Biochemist: The target is a bacterial MmcQ-like protein, and the binder is a nanobody.

Target sequence: MTKRQLINYCLEHYDCILDYPFDEVTAVMKLTANQKMFALIAERNESVYINLKCNPDEALILRDQFGCITEGYHMNKKHWNTVIQDGDVPFELVQTMMDNSYDLVKPKMKK

Starting nanobody: EVQLVESGGGLVQAGGSLRLSCVASGITISGDMLAWYRQPPGNERDWVATIEEEDPDYADSVKGRFTVSRDNAKNTLYLQMNSLEPEDTATYYCWDWDNSIWGQGTLVTVSS

Co-folded model of the target and the binder:
């Protein structure tokens, strides 16, 4: 998927806004409820990538199973994955990871 | 009135140490994903370190020399910089991912 397609998908399926708070090209999807980032969408080396929050144990499993999933690029590598949009990643997996990231970031009961 | 203010920069000789502080006001930064970036003279802003919860992460160029931490009671983010090199010369900025706010920057100059 392209950067625009990922942005549009997020805007259609989550209660979120698009922002560019860091620079002019790095798209940040923020929850409307708390303004917290759940997805970062950008380009590197002519490829689109999306950074998504993930439970640390699940993140390691995903990176082991999928070559397009790596530790978070310029994000906390324990809590964030990078998914490279190289055409081999199933979109259903990306959808699941976006859902999980959104759920991790949205307001909920504290420990 | 919401702001992040860095301090602790200055001139230091190679091999020296500095501790940077980033104090937040008008917001509470406990629980936020916070980061340090630096901008060398005439260059783009580079990632240095991130802290999320109690989990720090570092750029390869500073790993083992720099330590990021926070003190939630003081609403403050820290960067302990040891074994400083001339290549560490930059304006250092704190960044709050959760509130999307930059600090004003503090200059660190490392002389050889």

Where do they meet?

Structural biologist: At a site combining hydrophobic target residues, including P21, F22, M37 and M75, with several lysines and a loop running from H74 to H79. All structures and outcomes here come from computed predictions, with nothing measured. Numbering is sequential along each chain and follows no antibody scheme.

Biochemist: The starting design is our reference, and only a design that outranks the reference replaces it. The first step is S100D in CDR3, where serine touches target P21 and hydrogen bonds to K30. What happens?

Structural biologist: The design is far less likely to bind, by the model. It cannot be placed reliably on the target, so there are no contacts to interpret. Aspartate might seem suited to a lysine neighbor, but shedding water from a charge beside P21 may be costly.

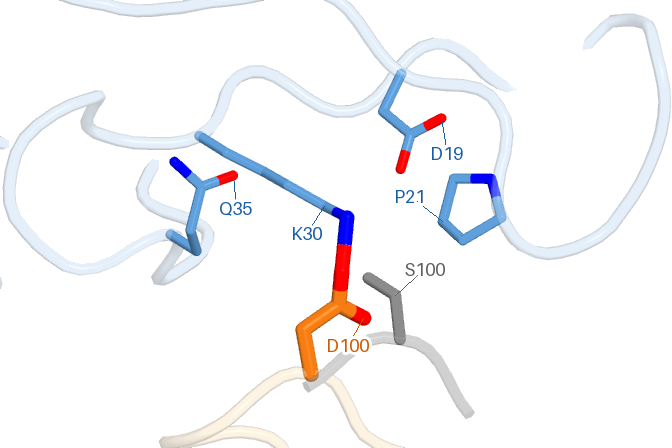
S100D near target D19, P21, K30 and Q35, with the old side chain gray, the new one orange and target residues blue. Each close-up shows one of several predicted models, with close polar atoms joined by dashes; the text counts only contacts that most of the models share.

Biochemist: In CDR2, D55 forms a salt bridge with target K78 and hydrogen bonds to H79 and, through backbone, N76. How does D55L fare?

Structural biologist: It ranks lower. Leucine still rests against K78, but those polar interactions disappear, and nonpolar contact apparently does not replace them.

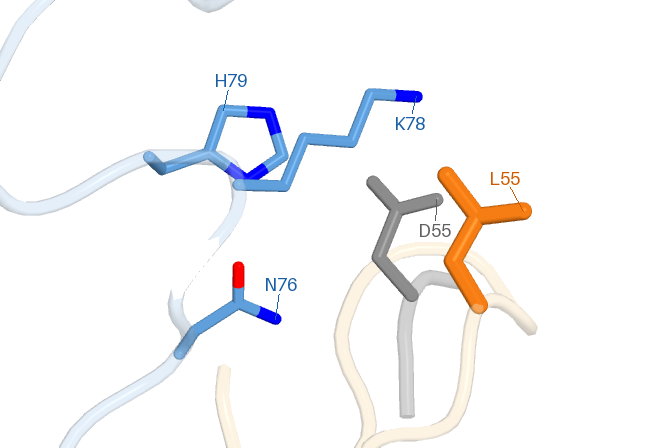
D55L with target N76, K78 and H79.

Biochemist: What about Y58K, also in CDR2? The tyrosine only grazes target K77.

Structural biologist: The ranking is essentially unchanged, so the reference stays. Lysine finds no lasting partner, while binder W47 and T50 gain hydrogen bonds to the backbone of target H74. The tyrosine probably contributes little directly.

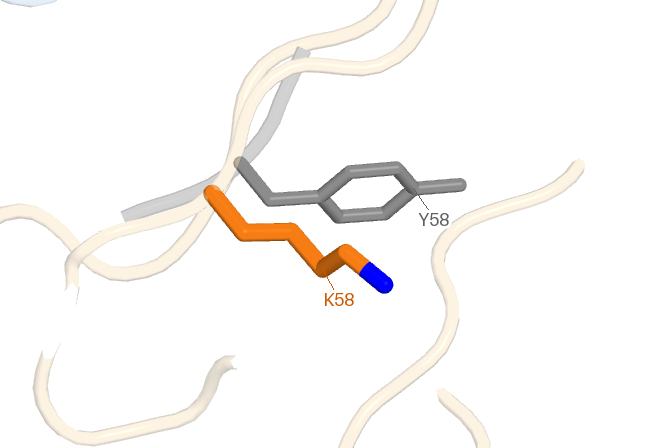
Y58K, with no target residue near enough to draw.

Biochemist: D55G removes the side chain that meets target K78 and H79. What follows?

Structural biologist: The calculation disfavors it. Glycine merely brushes target N76, and contacts shift elsewhere, with binder M33 leaving target M75. The lost salt bridge may go uncompensated, and added flexibility could also hurt.

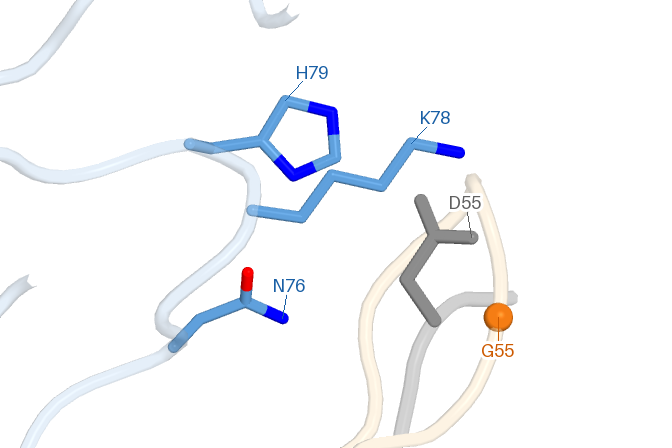
D55G with target N76, K78 and H79.

Biochemist: D57 in CDR2 lies against target N76 and K77, with a salt bridge to K77 and a hydrogen bond to its backbone. And D57W?

Structural biologist: That is predicted to impair binding. Tryptophan touches the same residues without either polar interaction, suggesting that charge pairing serves better than bulk here.

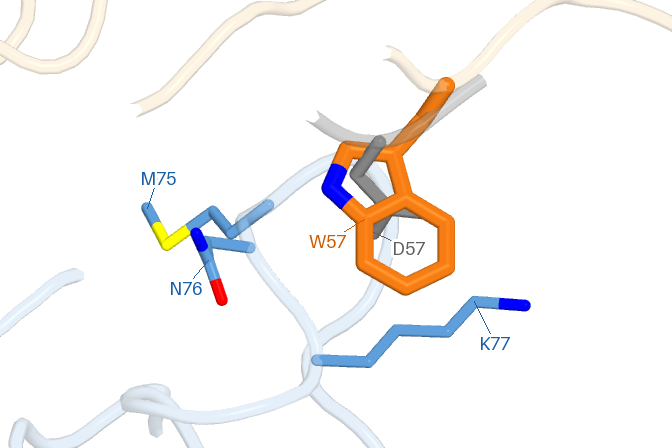
D57W with target M75, N76 and K77.

Biochemist: Back at the aspartate facing target N76, K78 and H79, what does D55P do?

Structural biologist: It ranks about level with the reference and is not kept. Proline has no persistent target contact, but binder T50 gains contacts with target H74 and M75, and binder E52 hydrogen bonds to N76. A stiffer loop might offset losing aspartate, though the contacts alone do not settle that.

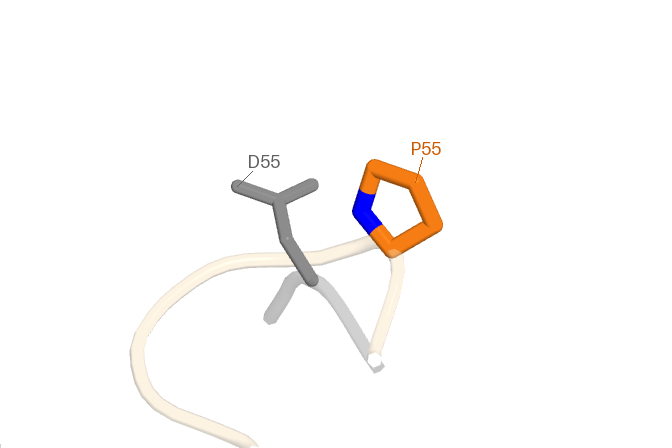
D55P, with the old binder overlaid on the new pose and no target residue near enough to draw.

Biochemist: Y58F takes the hydroxyl off the tyrosine that skims target K77. How does it compare?

Structural biologist: It ranks higher and becomes the reference. F58 makes a backbone hydrogen bond with K77, and binder T50 now hydrogen bonds to target N76. Since the phenyl ring has no polar group, the benefit probably comes from how CDR2 settles.

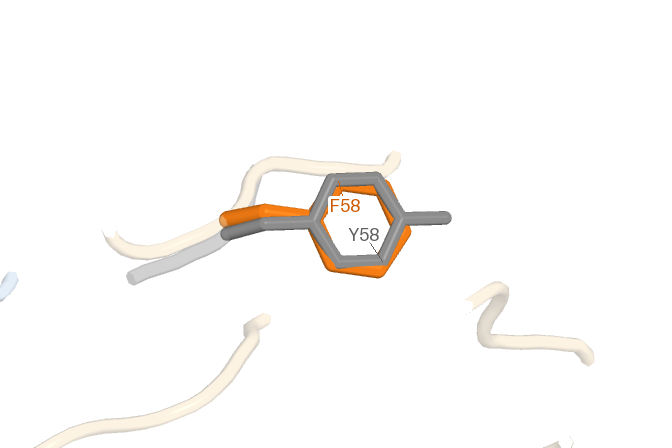
Y58F, with no target residue near enough to draw.

Biochemist: With F58 in place, what about S100A, at the serine that meets target P21 and K30?

Structural biologist: It is strongly disfavored by the calculation. Alanine keeps P21 but loses the hydrogen bond to K30, and the new bonds from binder T50 and F58 vanish too. This position may need to engage K30 in some way that a methyl group cannot.

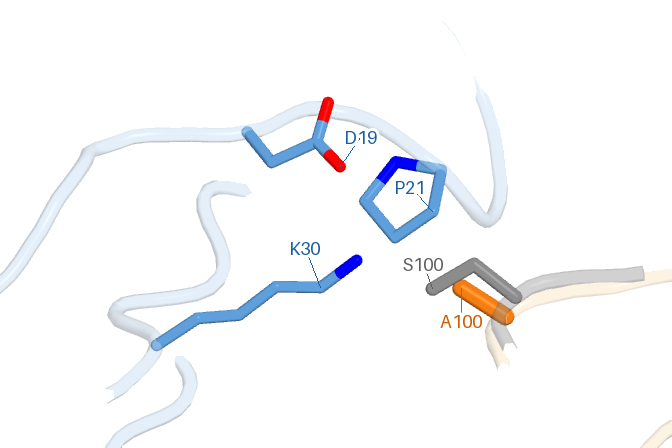
S100A with target D19, P21 and K30.

Biochemist: E52 in CDR2 forms a salt bridge with target K53, hydrogen bonds to W80, and touches N76 and H79. What does E52D give?

Structural biologist: A design less likely to bind, by the model. Aspartate retains only N76, and binder W97 loses target M75. The charge is the same, so shorter reach is the likely problem.

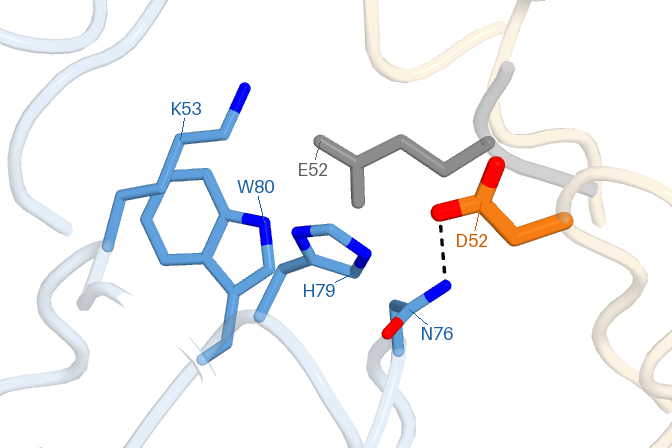
E52D with target K53, N76, H79 and W80.

Biochemist: D55N puts a neutral amide in place of the carboxylate that pairs with target K78 and hydrogen bonds to H79. Where does it land?

Structural biologist: It is computed to be unfavorable. Asparagine keeps just the backbone hydrogen bond with target N76, and binder T50 and F58 lose their bonds to N76 and K77. The shape is nearly the same, so charge is probably much of what aspartate offers here, even if proline can make up for it another way.

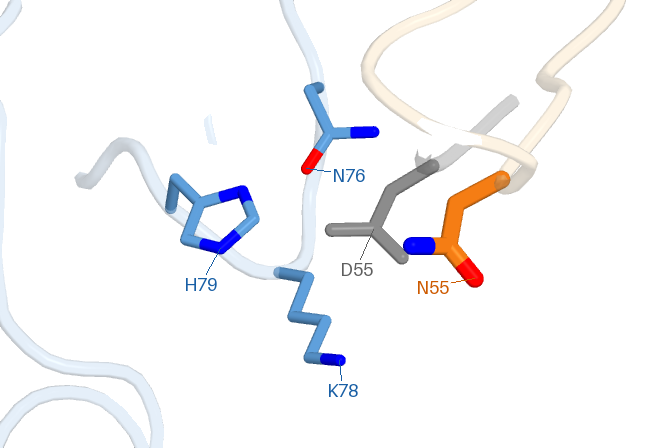
D55N with target N76, K78 and H79.

Biochemist: The next step combines T50L in CDR2 with S100L in CDR3. The threonine hydrogen bonds to target N76, while the serine bonds to K30 and touches P21. What is the result?

Structural biologist: Together they are predicted to improve binding, and both changes enter the reference. L50 lies against target M75, and L100 against P21 and K30. Binder E52 trades target K53, H79 and W80 for a hydrogen bond to N76, and binder D98 gains a backbone hydrogen bond with target K36. Leucine plausibly suits methionine, proline and the hydrocarbon stem of lysine, but this step cannot divide the credit.

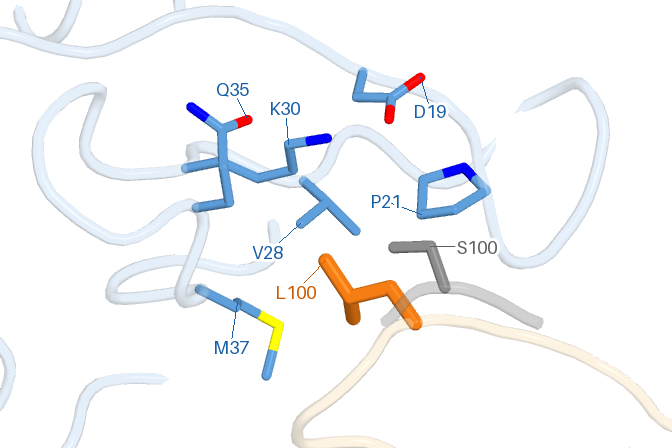
S100L with target D19, P21, V28, K30, Q35 and M37.

Biochemist: N99 in CDR3 has no lasting contact with the target. What does N99R do?

Structural biologist: It ranks lower. Arginine finds no partner either, and neighboring D98 loses its backbone bond with target K36. The contacts explain little, though added positive charge may be unwelcome near so many target lysines.

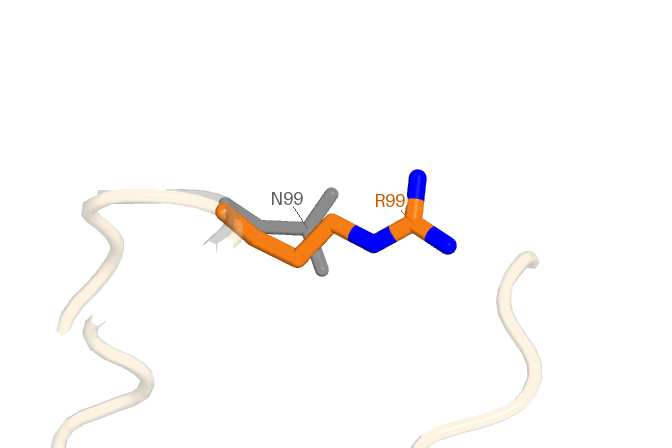
N99R, with no target residue near enough to draw.

Biochemist: P56 sits between the two CDR2 aspartates and has no regular target partner. How does P56T fare?

Structural biologist: The calculation favors it, and it becomes the reference. Threonine also stays off the target, but binder D55 gains a hydrogen bond to target N76 and closer contact with N76 and K78, while binder D98 gives up its backbone bond with K36. Releasing proline's constraint on the backbone may let D55 sit better.

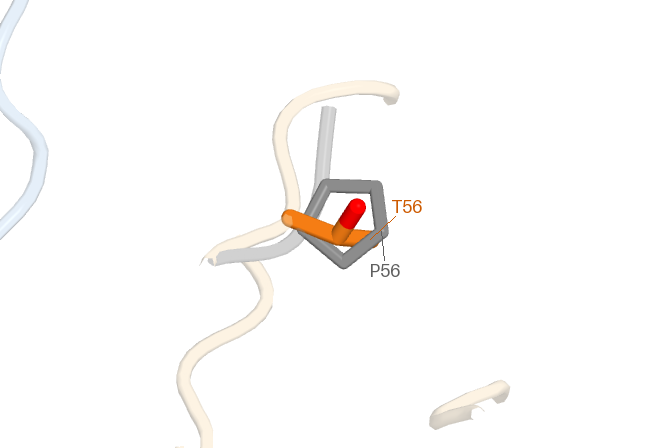
P56T, with no target residue near enough to draw.

Biochemist: In CDR1, M33 now nestles against target M75, N76 and W80. What about M33V?

Structural biologist: That design ranks far lower. Valine reaches only N76, and binder L50 and D55 lose contacts with that same residue. A short, branched side chain probably cannot fill the hydrophobic space beside M75 and W80 as the longer, flexible methionine does.

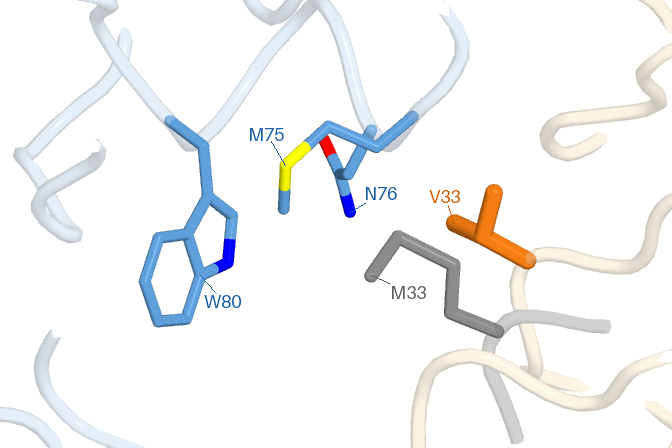
M33V with target M75, N76 and W80.

Biochemist: L50T restores the original threonine where leucine touches target M75 and N76, leaving L100 in place. What follows?

Structural biologist: The change is predicted to impair binding. Threonine still touches M75 and hydrogen bonds to the backbone of target H74, but neither it nor binder D55 rests against N76. So L50 contributes in its own right in this reference, perhaps through its larger nonpolar surface.

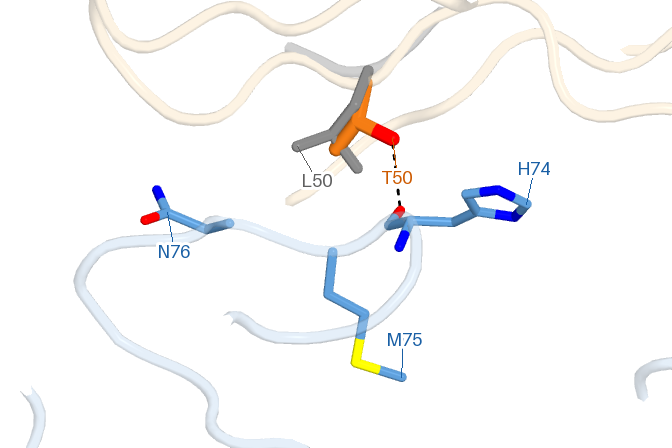
L50T with target H74, M75 and N76.

Biochemist: D98 in CDR3 forms a salt bridge with target K36. And D98S?

Structural biologist: It is computed to be roughly neutral, so the reference keeps D98. Serine makes a backbone hydrogen bond with K36 instead, and binder D55 loses some contact with target K78. The salt bridge may be worth little, or the new bond may compensate.

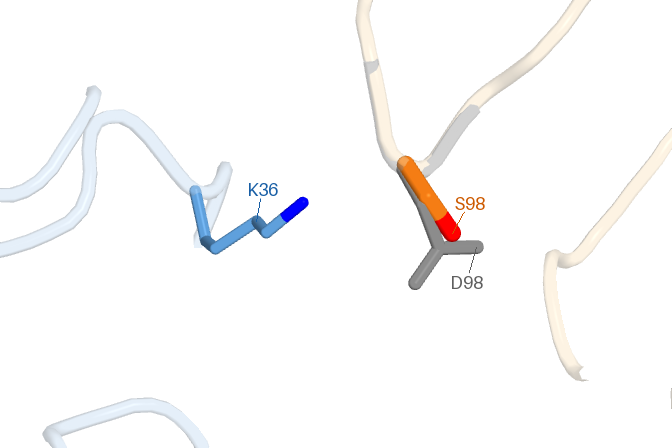
D98S with target K36.

Biochemist: What about L50F together with L100G? The first leucine lies against target M75 and N76, and the second against P21, K30 and M37.

Structural biologist: The pair is much less likely to bind, by the model, and yields no trustworthy placement to inspect. Glycine removes a whole hydrophobic side chain, and phenylalanine might crowd M75, but either change or both could be responsible.

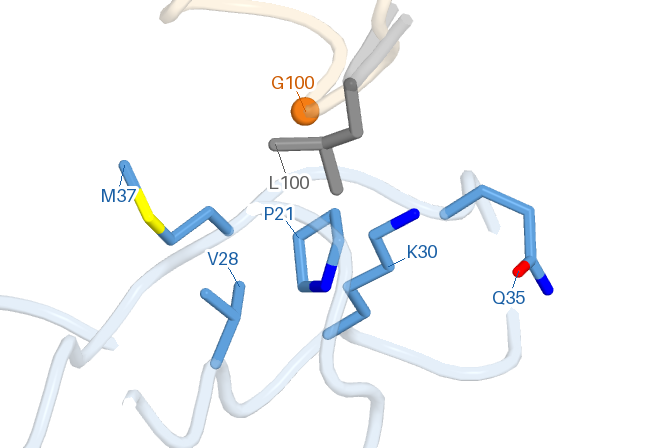
L100G with target P21, V28, K30, Q35 and M37.

Biochemist: Which design ranks highest overall?

Structural biologist: The one carrying T50L, P56T, Y58F and S100L. It ranks far higher than the start, and its interface is predicted with confidence.

Final nanobody: EVQLVESGGGLVQAGGSLRLSCVASGITISGDMLAWYRQPPGNERDWVALIEEEDTDFADSVKGRFTVSRDNAKNTLYLQMNSLEPEDTATYYCWDWDNLIWGQGTLVTVSS

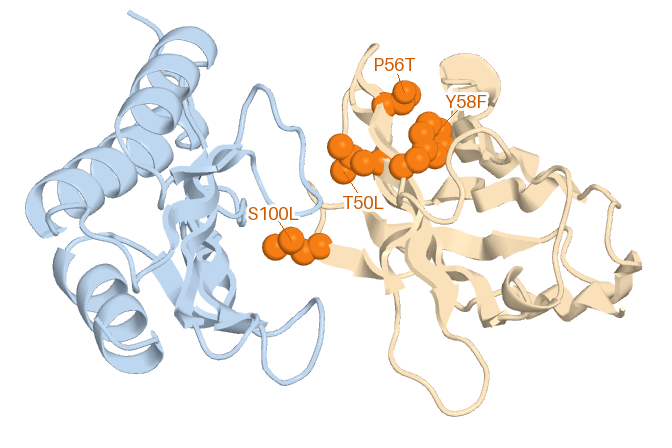
The final complex, with the target pale blue, the binder pale orange and the side chains that differ from the start as orange spheres.

Biochemist: So what does this target want from a binder?

Structural biologist: The predictions favor a hydrophobic center with acidic residues beside it. Binder Y37, W95, W97 and W102 gather around target F22, and binder W47 meets target H74, though no step varies them. They favor a long nonpolar side chain at binder position 33, against target M75 and W80, and leucine at 50, against M75 and N76. Position 100 seems to need a side chain that engages both target P21 and K30. Leucine does so, although its effect is never isolated.

Along the target loop from N76 to K78, the calculation prefers glutamate to aspartate at binder position 52, and favors aspartates at 55 and 57 facing K78 and K77, with proline the only tolerated replacement seen at 55. Binder T56 and F58 appear to help indirectly, through the shape of CDR2. By these predictions, the changes to avoid are shortening 33 or 52, alanine or aspartate at 100, leucine, glycine or asparagine at 55, tryptophan at 57, and arginine at 99.